# An antibody Fv against the chaperone TorD

The target is the cytoplasmic chaperone TorD from Gammaproteobacteria, or possibly one domain of it.

Target sequence: MTREEALNTAVKIVGGQTALANALSVKTGRGIRQQHIWNWLNRDGGLPAAYAPLVQSLCEEYGGSISCHDLCPEFYPMGASEPVSAN

Starting design: VH: QVQLQQPGADLVRPGVSVKLSCKASGYTFTLYIINWVKQRPGQGLEWIGMIQPYVDLRRLSQKFKDKATLTVDKSSSTAYMQLSSPTSEDSAVYYCARMAIETGAFDYWGQGTLVTVSA VL: DIVLTQSPASLTVSLGQRATISCRASKSLSRSGSNTLEWYQQKPGQPPKLLIYRFSNLASGIPARFSGSGSRTDFTLTINPVEADDVATYYCQQTLQLPATFGGGTKLEIK

Modelled complex:
Amino acid sequence: MTREEALNTAVKIVGGQTALANALSVKTGRGIRQQHIWNWLNRDGGLPAAYAPLVQSLCEEYGGSISCHDLCPEFYPMGASEPVSAN
Amino acid sequence: QVQLQQPGADLVRPGVSVKLSCKASGYTFTLYIINWVKQRPGQGLEWIGMIQPYVDLRRLSQKFKDKATLTVDKSSSTAYMQLSSPTSEDSAVYYCARMAIETGAFDYWGQGTLVTVSA
Amino acid sequence: DIVLTQSPASLTVSLGQRATISCRASKSLSRSGSNTLEWYQQKPGQPPKLLIYRFSNLASGIPARFSGSGSRTDFTLTINPVEADDVATYYCQQTLQLPATFGGGTKLEIK
Repeated sequence: MTREEALNTAVKIVGGQTALANALSVKTGRGIRQQHIWNWLNRDGGLPAAYAPLVQSLCEEYGGSISCHDLCPEFYPMGASEPVSAN
Repeated sequence: QVQLQQPGADLVRPGVSVKLSCKASGYTFTLYIINWVKQRPGQGLEWIGMIQPYVDLRRLSQKFKDKATLTVDKSSSTAYMQLSSPTSEDSAVYYCARMAIETGAFDYWGQGTLVTVSA
Repeated sequence: DIVLTQSPASLTVSLGQRATISCRASKSLSRSGSNTLEWYQQKPGQPPKLLIYRFSNLASGIPARFSGSGSRTDFTLTINPVEADDVATYYCQQTLQLPATFGGGTKLEIK
């Protein structure tokens, strides 16, 4: 699964790019718009690493599962830097 | 004005856990990951771990997984790091630092807390 | 873990000269055409201060005499010209992957 595929999975779980942008805006207090999500998917090579924990949490709220490792596999490697368990 | 406020010093007895604080102001606390960094006297910087305050997501370096516990209090915009079972090896300055959302750089740092573990 | 090796460990220069500090990574830091390597300045008794982010971008408020260059595994911080205020220890850091490791530091002194 590529970073872009993982982000697109998160978009589907939350209910669309606009829905994800709105939910992230609520969590961050920033004006995140659908265009930001589109740019991450199509221009920027995926989600910025600092957003990954918020997106993971949002997906869990919507009954889905996408991890920080899925979203940003280089920054959040499996097992090496985590406490007893992976997220 | 972004600030991360840390107490200047904390004197700690061996084996008695200590909880270090990092109070954030001047920005939306829940937006930014807080990192913790150790620096022993006259030595370099060592990354301890990070916490995302809104979702309480934590990552620790393997070296510190059994030594440090990271928490936040969102209502007071304060991040905490607890050191368990301190020894003389834990005597150091401990910094908190904010991670810039778009770049991942540590753009703002606290002044650091000097922890001294007395025998 | 990504190991960052800085050289030299210490450097003494005259005012007005160029100072060059090297940071070499044990793994390529390139991702999507960018390199996640930061430079910090630390003066005695102070926290580190961000100088350069993403290997070559000058942080806000940092004078243009500081610059960063490099790619993949080999990165350089350049201070030109060196001023008295630049006496400090300089650290590189990678933020490609956790743990977000630092280099060992380079101490800059003035003759």

Residues are numbered sequentially along each chain, not by an antibody scheme. All structures here are modelled, and every verdict on binding is a prediction drawn from those models, not a measurement.

The starting Fv lays its heavy chain across a largely helical surface. Heavy-chain I33 and I101 meet target A50, while Q52, Y54, V55 and L57 in CDR-H2 cover a patch around target P53 and L54. Beside this runs a target loop containing F75, which packs against heavy-chain M99 and forms backbone hydrogen bonds with light-chain L96 and L98. This design is the initial running best.

## The F75 loop and the interface rim

What does light-chain Q97M do, given that the glutamine only grazes target E74 and F75? Predicted binding is unchanged. The methionine packs against E74, but a nonpolar contact with an acidic residue probably offers little.

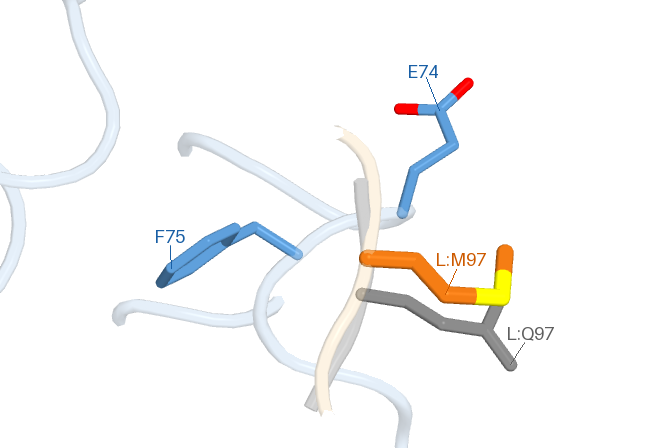
Light-chain Q97M near target E74 and F75, with the old side chain in gray, the new one in orange and target residues in blue. The close-ups each come from a single predicted structure, whose polar contacts are dashed; only those that persist from model to model count as bonds in the text.

Heavy-chain T28 brushes target T28, and heavy-chain M99 packs against target F75. How does heavy-chain T28R/M99A fare? It scores level with the running best. The arginine rests on target T28, while the alanine makes no lasting contact. Heavy-chain R59 gains target Y76, and heavy-chain I33 loses A50. Gains and losses may cancel, but the two mutations cannot be judged separately.

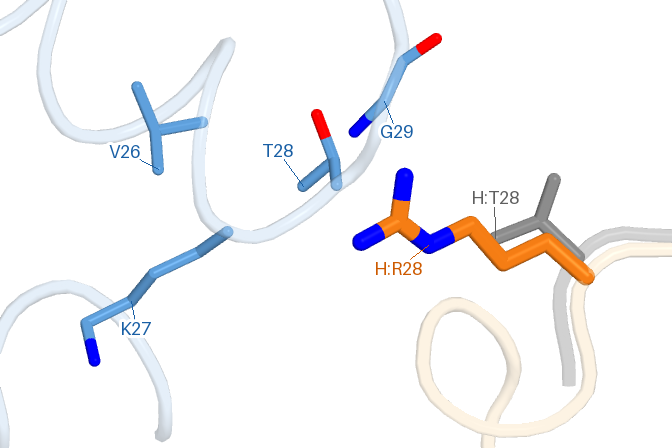
Heavy-chain T28R beside target V26, K27, T28 and G29.

Heavy-chain I33 sits on target A50, and light-chain R31 lies against target R3, a like charge. What follows from pairing heavy-chain I33L with light-chain R31M? Predicted affinity holds steady. The leucine only skims A50 and Y76, and the methionine packs on E74. Relief from repulsion may offset looser packing.

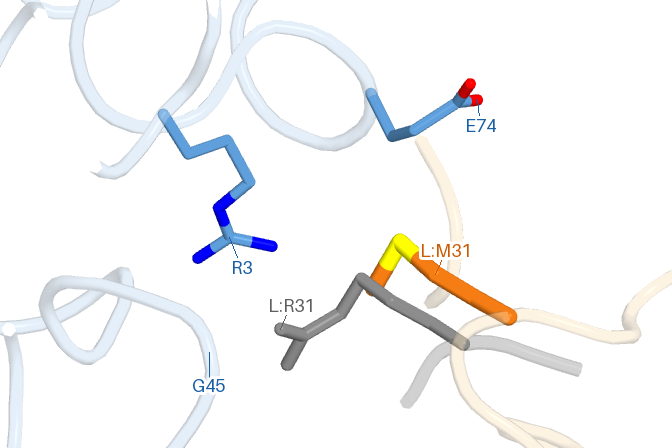
Light-chain R31M with target R3, G45 and E74.

Light-chain L98 packs against target F75 and Y76 and bonds to the F75 backbone. How does L98Y compare? It underperforms badly in silico, and the model finds no reliable way to dock it. A site held close by backbone bonds probably has specific shape requirements that a large, rigid ring cannot meet.

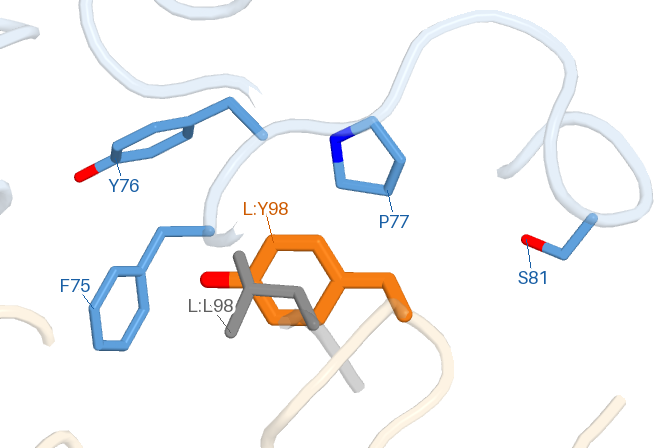
Light-chain L98Y with target F75, Y76, P77 and S81.

What happens with heavy-chain M99E, which replaces the methionine lying against target F75? Predicted binding is sharply reduced, and no convincing pose emerges. The likely cost is stripping water from a carboxylate to place it in nonpolar surroundings.

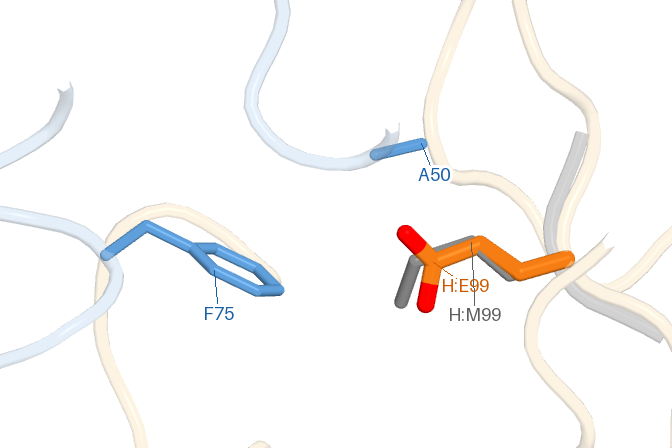
Heavy-chain M99E, laid onto the earlier design's pose, near target A50 and F75.

And heavy-chain M99Q, a neutral amide at the same F75 contact? This design scores below the running best. The glutamine hardly reaches F75, and heavy-chain I33 loses A50. Since alanine is tolerated here, at least alongside T28R, polarity seems a better explanation than lost packing.

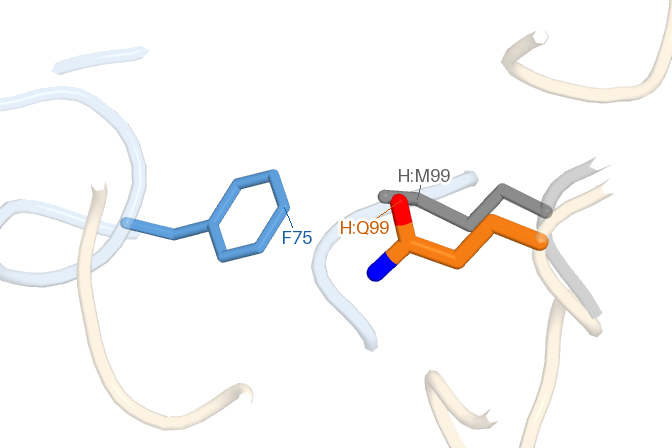
Heavy-chain M99Q beside target F75.

## The CDR-H1 and CDR-H2 face

Heavy-chain L31 rests on target T28 and R30. What does L31Y change? Predicted binding stays about the same. The tyrosine packs along target K27, T28 and G29 and hydrogen-bonds to the V26 backbone. At this edge, the new bond may simply replace one with water.

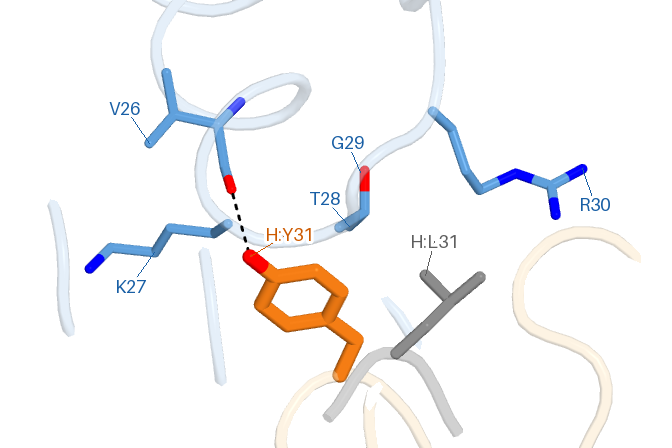
Heavy-chain L31Y along target residues V26 to R30.

Heavy-chain L57 packs against target P53. How does L57F perform? It outperforms the running best in silico and is carried forward. The ring keeps P53 and also reaches target C68 and Y76. Nearby, heavy-chain R58 packs on target P83, and heavy-chain L60 makes a backbone hydrogen bond to S81. Either the wider nonpolar contact or the engagement of the target's C-terminal tail could account for the gain.

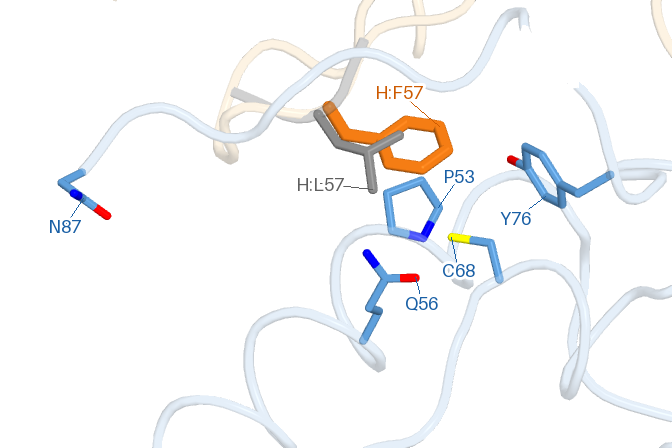
Heavy-chain L57F with target P53, Q56, C68 and Y76.

Heavy-chain D56 has no stable partner, while F57 spans target P53, C68 and Y76. What is the effect of heavy-chain D56W/F57M? Predicted affinity decreases. The tryptophan just grazes target N87, and the methionine keeps P53 and Y76 but misses C68. The tail contacts with P83 and S81 disappear, as does heavy-chain Q52's contact with target L54. These losses may contribute, though neither mutation can be singled out.

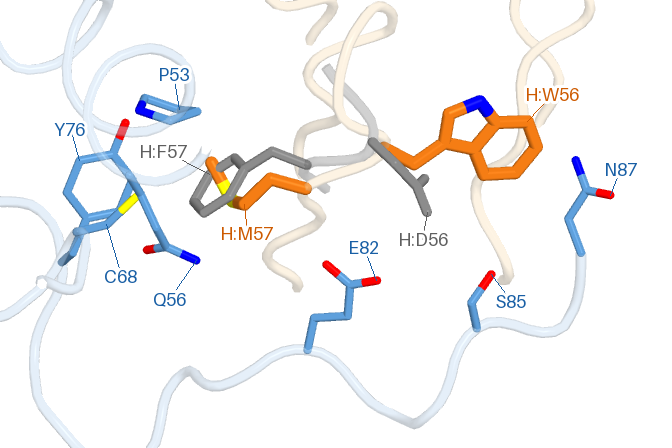
Heavy-chain D56W/F57M with target P53, C68, Y76 and N87.

## The light-chain loops and CDR-H2

In the running best, light-chain R31 forms a salt bridge with target E74 while still lying near R3. How does R31K compare? The two score about equally. The lysine keeps only a faint contact with E74, so the salt bridge may be worth little, or its loss may be balanced by escaping R3.

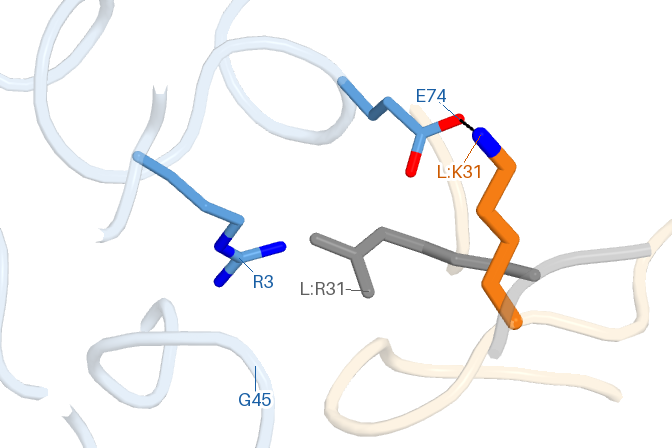
Light-chain R31K with target R3, G45 and E74.

Light-chain Q97 makes only glancing contact with target E74 and F75. What does Q97P do? It scores far below the running best, with no dependable pose. Proline restricts the backbone and removes its NH group, which probably distorts the stretch where light-chain L96 and L98 bond to F75. The tolerance of methionine here also points to a backbone effect.

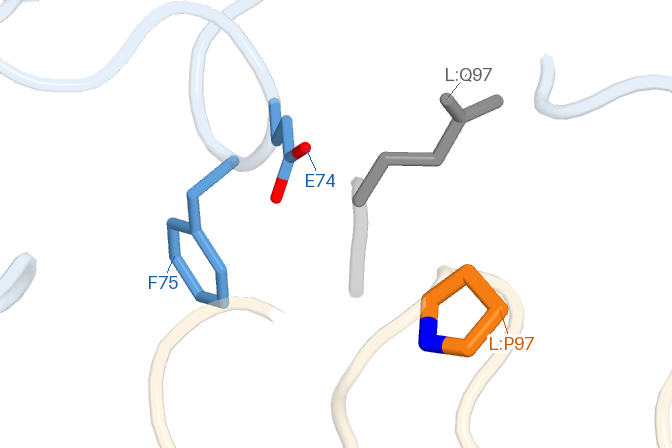
Light-chain Q97P near target E74 and F75.

Heavy-chain D56 lacks a steady contact, and light-chain L98 packs on target F75 and Y76. What comes of combining heavy-chain D56F with light-chain L98T? Predicted binding is greatly reduced. The phenylalanine finds no partner. The threonine keeps the backbone bond to F75 and adds another hydrogen bond, but loses Y76, and the heavy chain's contacts with P83 and S81 vanish. A short polar side chain may fill leucine's site poorly, although D56F could share the blame.

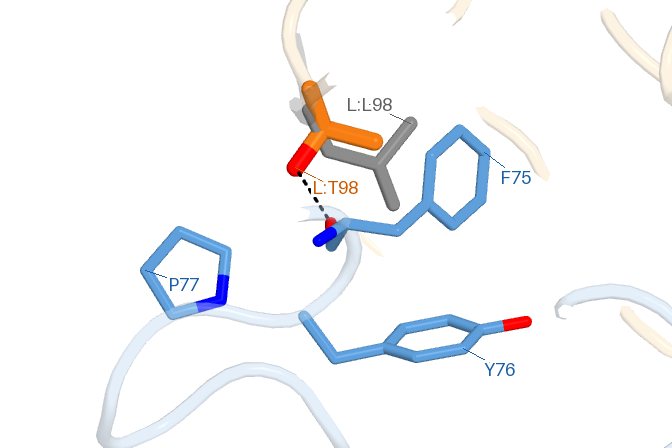
Light-chain L98T with target F75, Y76 and P77.

What about heavy-chain F57D, which puts an acid where the ring meets target P53, C68 and Y76? Predicted binding is essentially unchanged, and F57 stays. The aspartate touches only P53. The tail contacts with P83 and S81 give way to packing and a backbone bond between heavy-chain R58 and target V84, and heavy-chain M50 gains F75. This rearrangement may compensate, so an aromatic ring does not appear essential.

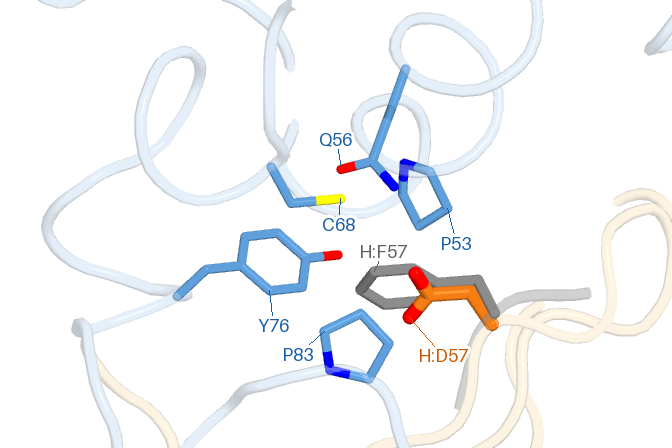
Heavy-chain F57D with target P53, C68, Y76 and P83.

Neither heavy-chain D56 nor light-chain T36 touches the target consistently. How does heavy-chain D56N with light-chain T36S fare? Predicted affinity increases, and this design becomes the running best. Neither new residue makes a steady contact, but light-chain R31 gains a hydrogen bond to the backbone of target G45. An indirect effect on loop shape or charge is plausible, with no way to tell which mutation is responsible.

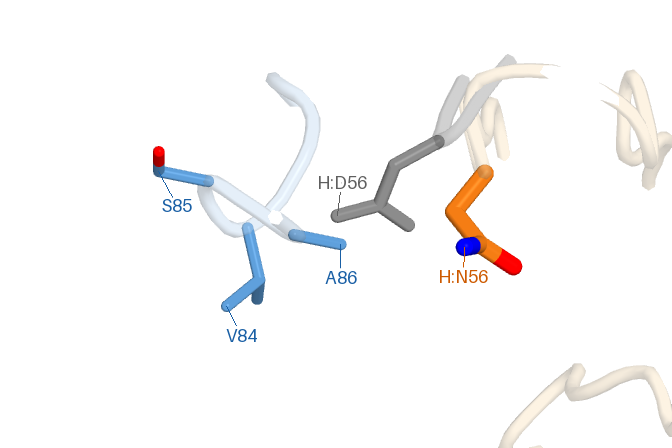
Heavy-chain D56N near target V84, S85 and A86.

## The helical patch and the tail

Heavy-chain I33 packs against target A50. What results from I33G? The design underperforms by a wide margin in silico. The glycine has no lasting contact and the pose shifts, with heavy-chain L31 leaving target T28 and R30 for L54. Earlier designs lose the A50 contact at less cost or none, so the larger problem is probably a cavity or a more flexible backbone.

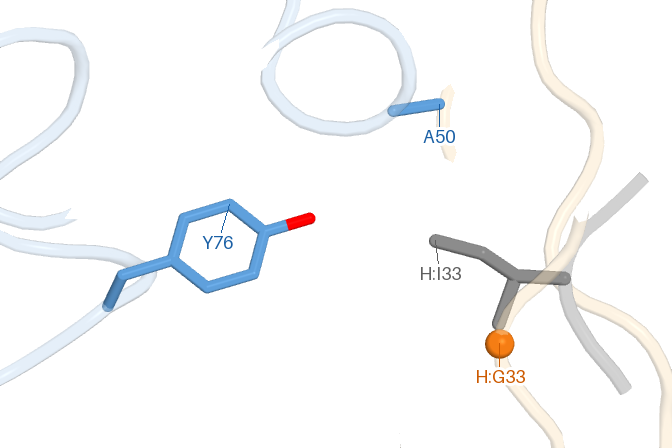
Heavy-chain I33G near target A50 and Y76.

Heavy-chain R58 now only brushes the target's tail, between S81 and A86. What does R58S do? It scores on a par with the running best and is not kept. The serine grazes S85, and the pose moves: heavy-chain I33 gains target A49 and F75, while CDR-H2 loses contacts with K27 and L54. The trade appears roughly even.

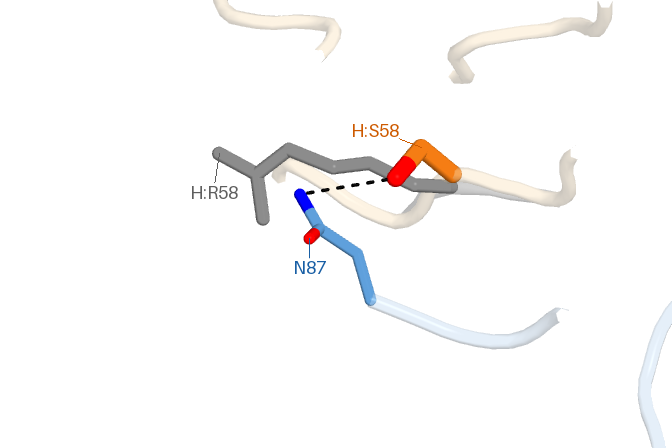
Heavy-chain R58S near target N87, with the old binder laid onto the new pose.

Heavy-chain Y54 packs against target K27 and L54. How does Y54L compare? Predicted binding is improved, and the mutation is kept. The leucine touches the same two residues, while heavy-chain R59 loses a salt bridge with target E82. The contacts do not explain the gain, though leucine may fit more comfortably against these aliphatic side chains.

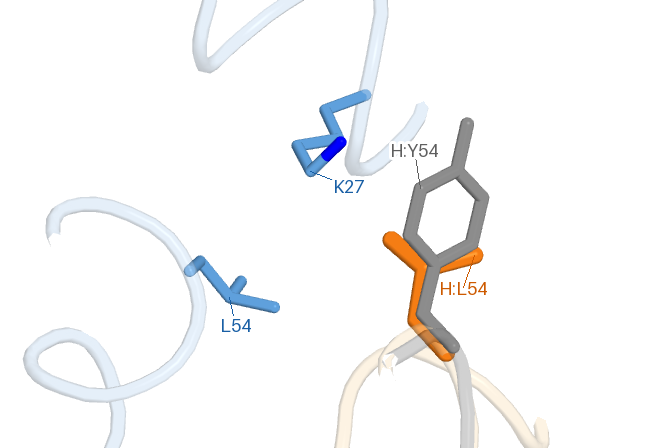
Heavy-chain Y54L with target K27 and L54.

## What the target asks of a binder

The best design overall carries heavy-chain Y54L/D56N/L57F and light-chain T36S. It scores far above the start, and its interface is modelled with confidence.

Final design: VH: QVQLQQPGADLVRPGVSVKLSCKASGYTFTLYIINWVKQRPGQGLEWIGMIQPLVNFRRLSQKFKDKATLTVDKSSSTAYMQLSSPTSEDSAVYYCARMAIETGAFDYWGQGTLVTVSA VL: DIVLTQSPASLTVSLGQRATISCRASKSLSRSGSNSLEWYQQKPGQPPKLLIYRFSNLASGIPARFSGSGSRTDFTLTINPVEADDVATYYCQQTLQLPATFGGGTKLEIK

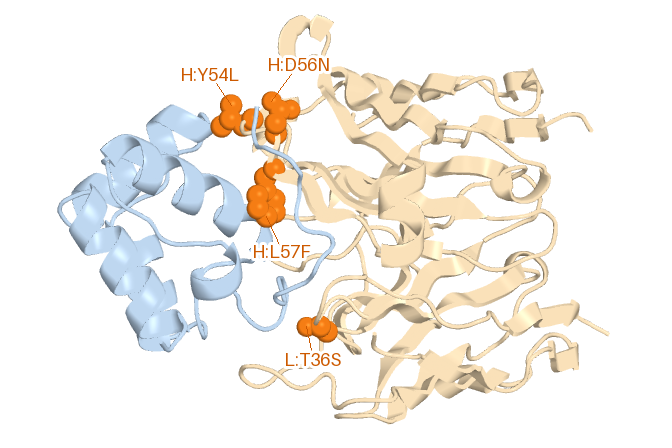
The final complex, with the target in pale blue, the binder in pale orange and side chains that differ from the start as orange spheres.

The predictions favor a mostly nonpolar interface built around target F75 and the A50–L54 helix. At F75, they favor leucine at light-chain 98, a nonpolar residue at heavy-chain 99, and a CDR-L3 backbone that lets light-chain 96 and 98 make their hydrogen bonds. Along the helix, they favor a branched aliphatic residue at heavy-chain 33 and leucine at heavy-chain 54. Phenylalanine beats leucine at heavy-chain 57, although aspartate does about as well.

Asparagine at heavy-chain 56 and serine at light-chain 36 are supported only as a pair. Position 31 in either chain and heavy-chain 58 appear forgiving, and an added hydrogen bond or salt bridge is no guarantee of better predicted binding.

The models argue against glutamate or glutamine at heavy-chain 99, glycine at heavy-chain 33, proline at light-chain 97 and tyrosine at light-chain 98. Threonine at light-chain 98 and large aromatics at heavy-chain 56 are also suspect, though each is tested only alongside another mutation.